Redesigning a nanobody against the PH domain-containing protein DDB_G0287875

The target was the PH domain-containing protein DDB_G0287875 from Dictyostelium discoideum.

Target sequence: SKGKSGWLLRKRPGRYDKLYSVSKADKYLRLYENEDTDNDPLYELSLENSIIELKQDLHLQLTLGNSERYIFTHESESEIVSWAQELQATMN

Starting nanobody, numbered sequentially along the chain: AVQLQASGGGFVQPGGSLRLSCAASGFTFSSYYMGWFRQAPGKEREFVSTISSSGRDIDYADSVKGRFTISRDNSKNTVYLQMNSLRAEDTATYYCARWDYRGDAFDIWGQGTQVTVSS

Predicted complex (target, then binder):
């Protein structure tokens, strides 16, 4: 994997949070408040032993090794599919 | 069977504190957002607080901010609500619930525990 960055929508009760998301070869998905990635990420999610599932409703479900779960989507179908492919490739 | 069991309610004077617990069974607790709601007699059930699967993302109703604290212990399959500076208006049955993203709704509910704040 060569990495990927871009905006994702993170599903929470009653809303979506827009997070600037960065995946790199170190097998972490980092989620930032904005594109200024020199700041600390809001979330640093280890992809080790995680499960990535792109659901039929085009929500990407990431279940971490400790069973914590994050739900993402995007307005563009091709973009959320690309994210699913990137995260799966990073874990391989 | 999927179950949520709330406990810890009781009678307390205004300004007092109570700690509610909600024990979960029958599902992978650590994967779910959990919430607390309350309902006073003759009123609609109202949102109190939610907490993400990791415990990192927390929301509160404005009426309880600064007084109530939600927390969870995934090793004990339990979500908590610490209620401080209690007021008569906090009198209600308190319910815990599990969130389901597909319907953006809480799909499993506990039976509730009564909190009564009275001088």
């Amino acid at each position: 994997s060569k990495g990927k960055s871009g905006w994702l929508l993170r599903k929470r009760p009653g809303r979506y949070d827009k997070l600037y998301s960065v995946s790199k070869a170190d097998k972490y998905l980092r989620l930032y408040e904005n594109e200024d990635t020199d700041n600390d990420p809001l979330y640093e999610l280890s992809l080790e032993n995680s499960i990535i599932e792109l659901k039929q409703d085009l929500h990407l479900q990431l279940t971490l090794g400790n069973s914590e779960r994050y739900i993402f989507t995007h307005e563009s179908e091709s973009e959320i599919v690309s994210w699913a492919q990137e995260l799966q490739a990073t874990m391989n | 069977a999927v179950q949520l069991q709330a406990s810890g309610g009781g009678f307390v004077q205004p300004g007092g504190s109570l700690r509610l617990s909600c024990a979960a069974s029958g599902f992978t607790f650590s994967s779910y957002y959990m919430g607390w709601f309350r309902q006073a007699p003759g009123k609609e059930r109202e949102f109190v607080s939610t907490i993400s699967s990791s415990g990192r993302d927390i929301d509160y109703a404005d009426s309880v901010k600064g007084r109530f604290t939600i927390s969870r212990d995934n090793s004990k399959n339990t979500v908590y609500l610490q209620m401080n500076s209690l007021r008569a208006e906090d009198t209600a049955t308190y319910y815990c619930a599990r969130w389901d993203y597909r319907g953006d709704a809480f799909d499993i509910w506990g039976q509730g525990t009564q909190v009564t704040v009275s001088s």

Every structure and outcome here came from computational prediction, and no affinity was measured.

The first candidate, Thr50Ala in the nanobody's CDR2, ranked about the same as the starting design. Thr50 had only grazed the target's Pro13, and the smaller alanine made no lasting contact, so there was apparently little to lose. The starting design remained the template, the best design so far on which each new candidate was built.

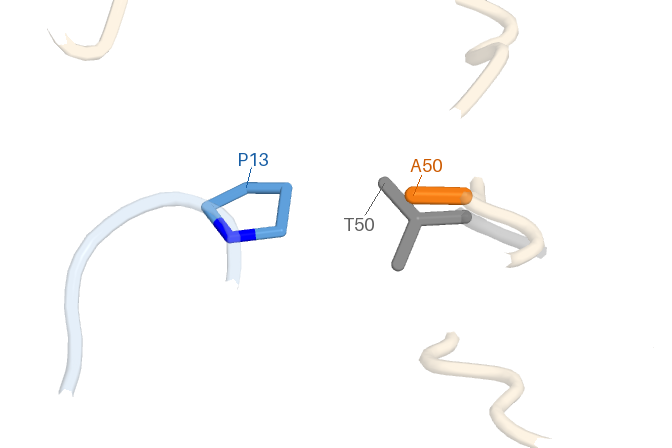
Thr50Ala is shown beside target Pro13, with the old side chain in gray, the new one in orange and the target in blue. The close-ups each come from a single predicted structure, whose polar contacts are dashed; only those that persist from model to model count as bonds in the text.

Ser30His + Trp99Phe, in CDR1 and CDR3, ranked far worse. Ser30 had brushed the target's Asn66, Ser67 and Glu68, while Trp99 had rested against its Lys11, Arg12 and Pro13. The altered nanobody could not be placed reliably on the target. A smaller ring at 99 may have given up packing, or histidine may have crowded position 30, but the two effects could not be separated.

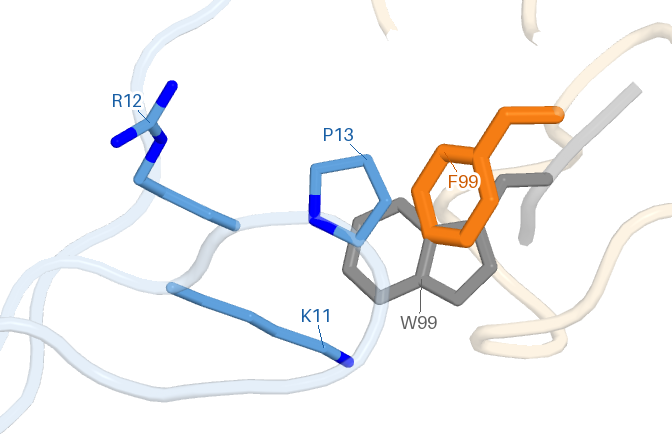
Trp99Phe is shown with target Lys11, Arg12 and Pro13.

With Thr50Ser + Ser52Asp, both in CDR2, predicted affinity increased. Ser52 had scarcely reached the target's Arg10, whereas Asp52 formed a salt bridge with it and a hydrogen bond to target Tyr43. Ser50 made no stable contact. Among other shifts, the binder's Asp57 traded packing against target Arg12 for a salt bridge. Placing a carboxylate beside an arginine was the likeliest source of the gain, although neither change was tested alone. Both entered the template.

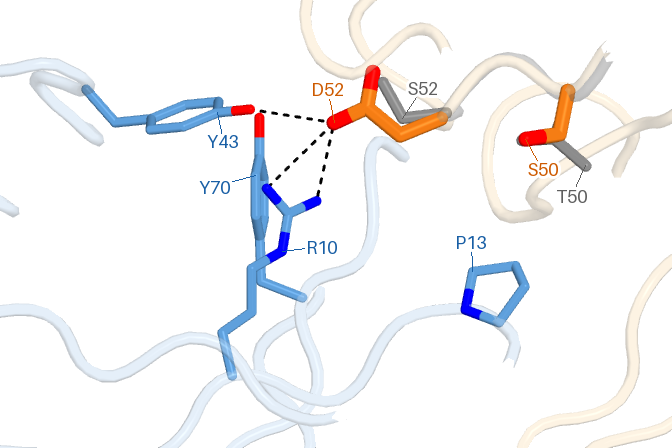
Ser52Asp and Thr50Ser are shown with target Arg10, Pro13, Tyr43 and Tyr70.

Asp104Glu, in CDR3, was expected to hurt. Both acids lay against the target's Lys11 and formed a salt bridge with it, but only aspartate hydrogen-bonded to the backbone of target Gly14. The binder's Tyr33 also lost a hydrogen bond to target Arg10, though its neighbours gained contacts with target Arg69. Glutamate's extra methylene probably pushed the carboxylate out of position for the backbone bond, and the template kept Asp104.

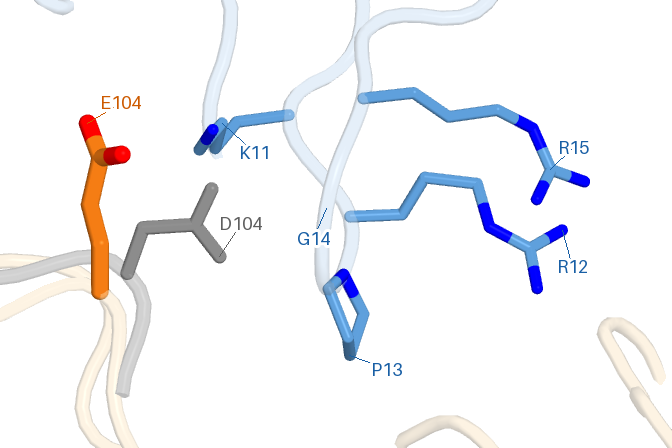
Asp104Glu is shown along the target stretch from Lys11 to Arg15.

Predicted affinity decreased sharply with Trp99Glu. Tryptophan had covered the target's Lys11, Arg12 and Pro13, and with glutamate no dependable binding arrangement emerged. An acid might seem a natural partner for lysine and arginine, but their long hydrocarbon stems and the proline ring also offer a nonpolar surface, which a broad aromatic side chain presumably suited better.

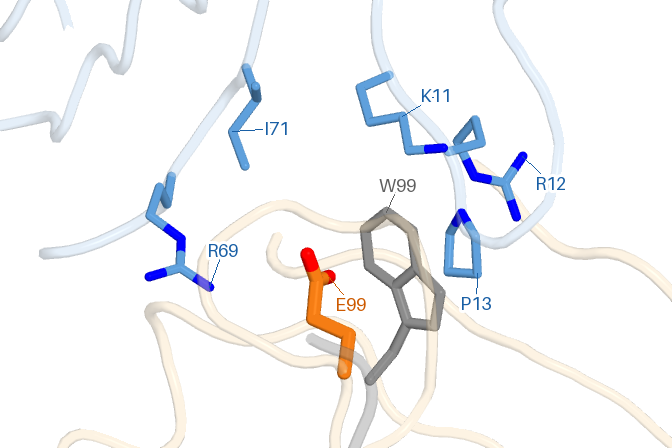
Trp99Glu is shown with target Lys11, Arg12, Pro13, Arg69 and Ile71.

Tyr33Glu, in CDR1, ranked slightly better. Tyrosine had leaned on the target's Arg12 and Pro13 and hydrogen-bonded to its Arg10. Glutamate gave up that hydrogen bond, kept the packing and added a salt bridge to Arg12. The binder's Ser31 and Asp57 also gained backbone hydrogen bonds to target Ser67 and Arg12, respectively. Here an acid seemed able to add charge pairing without sacrificing fit, and Glu33 joined the template.

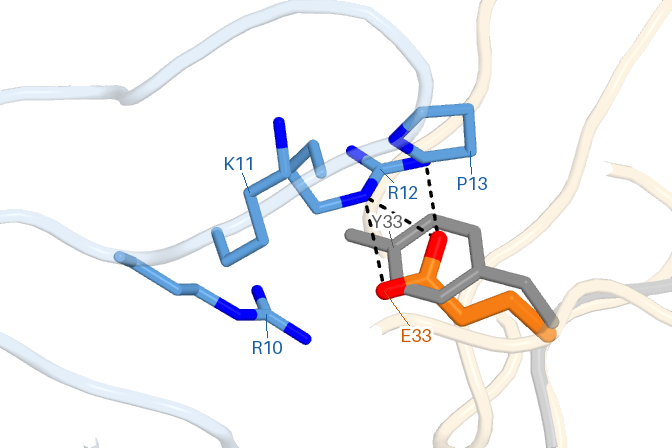
Tyr33Glu is shown with target Arg10, Lys11, Arg12 and Pro13.

The candidate Arg56Val + Asp57Arg + Phe106Val was expected to hurt badly. In CDR2, Arg56 had lain against the target's Tyr43, and Asp57 had formed salt bridges with its Arg10, Arg12 and Arg15. In CDR3, Phe106 had rested on target Pro13. The new complex was too uncertain to interpret. Reversing a charge beside an arginine cluster was a plausible cause, but either valine could also have cost packing.

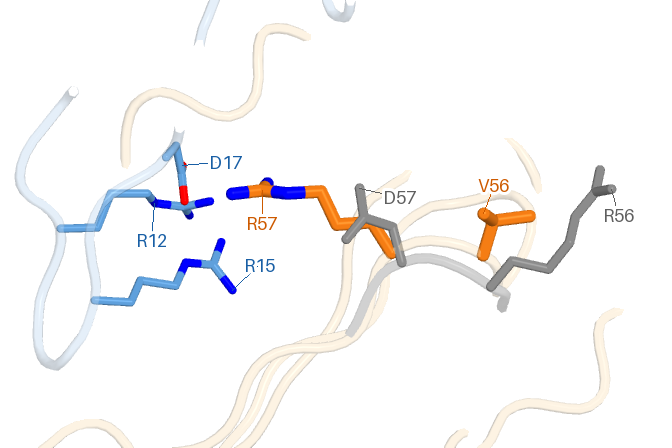
Asp57Arg and Arg56Val are shown with target Arg12, Arg15 and Asp17, with the old binder laid onto the new pose.

Ser50Ala + Lys65Glu left predicted affinity essentially unchanged, and neither change was kept. Ser50 had been in marginal contact with the target's Arg12, and alanine had no regular partner. Position 65, in the framework, did not engage the target as either lysine or glutamate, suggesting that negative charge offered little unless it met the interface.

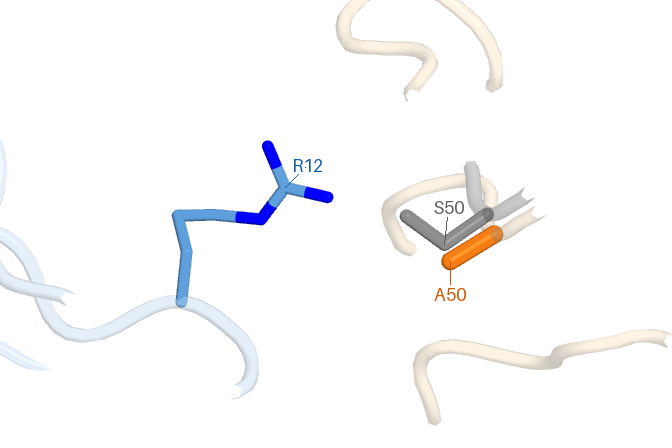
Ser50Ala is shown beside target Arg12.

A slight increase in predicted affinity came with Ser50Thr + Trp99Tyr + Tyr101Trp. In CDR3, Trp101 kept the old tyrosine's packing against the target's His59 and Ile71, while also reaching its Lys55 and hydrogen-bonding to its Gln61. Tyr99 stayed against target Arg12 and Pro13 but no longer covered Lys11, and Thr50 only skimmed the surface. The larger ring at 101 may have outweighed the loss at 99, though no change was isolated. All three were carried into the template.

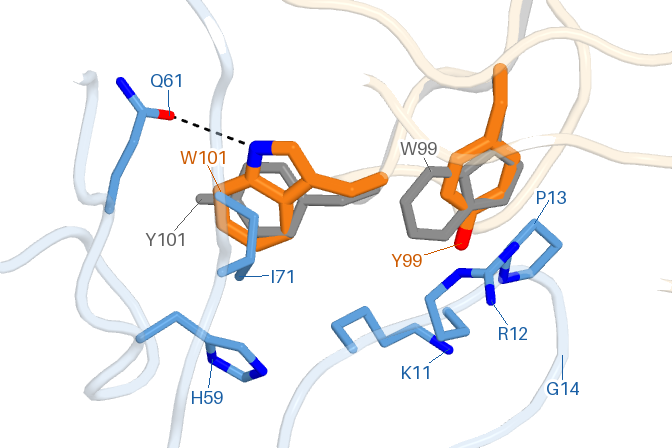
Tyr101Trp and Trp99Tyr are shown with target Lys11 to Gly14, His59, Gln61 and Ile71.

Glu33Gln + Tyr99Trp + Trp101Tyr ranked level with the template, which stayed as it was. Trp99 recovered contact with the target's Lys11, while Tyr101 let go of its Lys55 and Gln61. Gln33 replaced the salt bridge with hydrogen bonds to target Arg12 and the Lys11 backbone. These gains and losses may simply have cancelled.

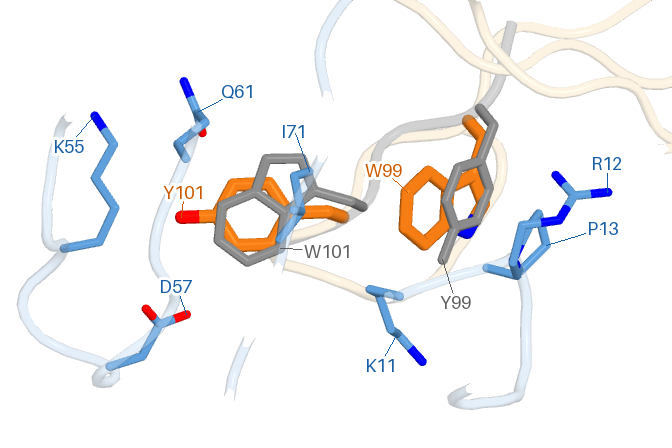
Trp101Tyr and Tyr99Trp are shown with the target's Lys11, Arg12, Pro13, Lys55, Asp57, Gln61 and Ile71.

On its own, Glu33Gln made no appreciable difference to the ranking. Glutamine again hydrogen-bonded to the target's Arg12 and Lys11 backbone, in place of glutamate's salt bridge and packing, and the binder's Asp57 lost its salt bridge to target Arg15. Position 33 therefore did not appear to need a charge, provided it made other polar contacts. The template retained Glu33.

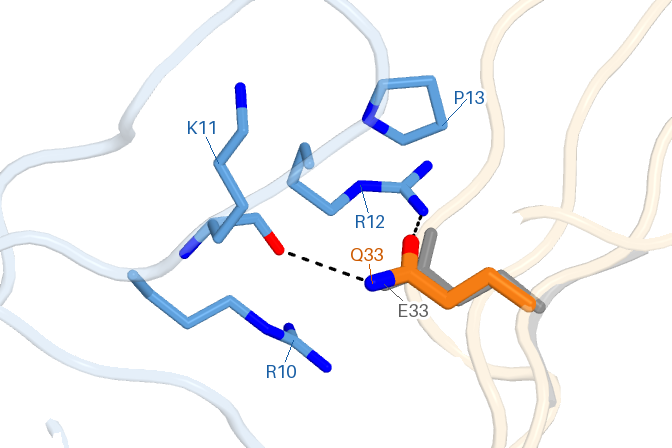
Glu33Gln is shown with target Arg10, Lys11, Arg12 and Pro13.

For Glu33Gln + Asp57Asn + Gly103Asn, predicted affinity decreased steeply. Glu33 and Asp57 had both paired with the target's arginines, while Gly103 in CDR3 had no stable target contact, and the candidate gave no trustworthy complex. Since Glu33Gln alone had been tolerated, suspicion fell on neutralizing Asp57, or on removing both acids together. Replacing a flexible glycine could also have disturbed the loop.

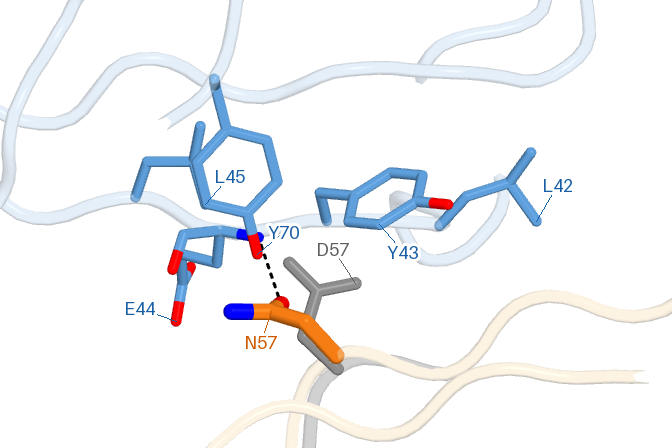
Asp57Asn is shown with target Leu42, Tyr43, Glu44, Leu45 and Tyr70, with the old binder laid onto the new pose.

Glu33Gln + Thr50Asp + Gly103Asp was expected neither to help nor to hurt, so it was set aside. Gln33 made the same hydrogen bonds as before, and Asp103 found no consistent partner. Where threonine had made only glancing contact, Asp50 formed a salt bridge with the target's Arg12 and sat against its Pro13. However, the binder's Asp57 lost its salt bridges to target Arg10 and Arg15, so the charge pairing seemed to be redistributed with no net benefit. The result also suggested that glycine was not essential at 103.

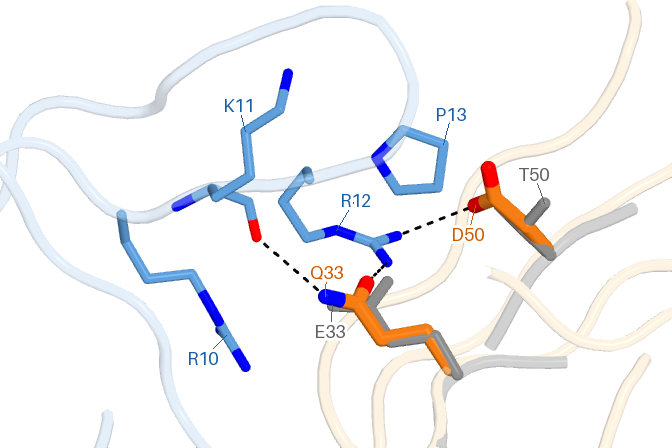
Glu33Gln and Thr50Asp are shown with target Arg10, Lys11, Arg12 and Pro13.

Asp57Glu ranked about the same as the template and was not adopted. Glutamate kept the salt bridge to the target's Arg12, lost those to its Arg10 and Arg15, and settled against its Tyr43. Like aspartate, it sat near the similarly charged target Asp17. Meanwhile, the binder's Arg56 gained a salt bridge to target Glu68 and a hydrogen bond to target Tyr70, which may have compensated.

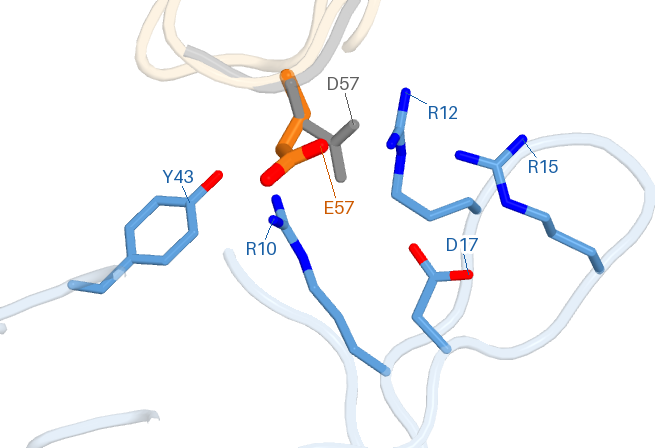
Asp57Glu is shown with target Arg10, Arg12, Arg15, Asp17 and Tyr43.

The best design overall was the template established by Ser50Thr + Trp99Tyr + Tyr101Trp. Because position 50 had returned to threonine, it differed from the start by Tyr33Glu + Ser52Asp + Trp99Tyr + Tyr101Trp. It ranked far better than the starting nanobody, and its interface was predicted with confidence.

Final sequence: AVQLQASGGGFVQPGGSLRLSCAASGFTFSSYEMGWFRQAPGKEREFVSTIDSSGRDIDYADSVKGRFTISRDNSKNTVYLQMNSLRAEDTATYYCARYDWRGDAFDIWGQGTQVTVSS

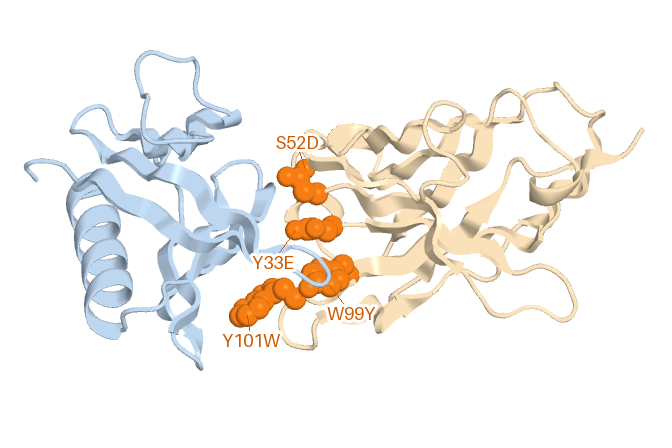
The whole final complex is shown with the target in pale blue, the binder in pale orange and the side chains that differ from the start as orange spheres.

Taken together, the predictions favored a binder that met the target's Arg10, Arg12 and Arg15 with well-placed acids: aspartate at 52, aspartate or glutamate at 57, and Asp59, which paired with Arg12 and Arg15 but was never varied. Binder position 33 did about equally well with glutamate or glutamine, while 104 preferred the shorter aspartate, which reached both target Lys11 and the Gly14 backbone. Tryptophan or tyrosine served at 99, over target Arg12 and Pro13, and at 101, against target His59 and Ile71. The binder's Ser31 and Ser53, also never varied, hydrogen-bonded to the target backbone at Ser67 and Arg69, and position 50 accepted every small side chain tried.

The predictions argued against putting an acid in place of the ring at 99 or lengthening the acid at 104. They also disfavored the combinations that neutralized or reversed the charge at 57, and the pairing of His30 with Phe99, although no single change could be blamed in those candidates.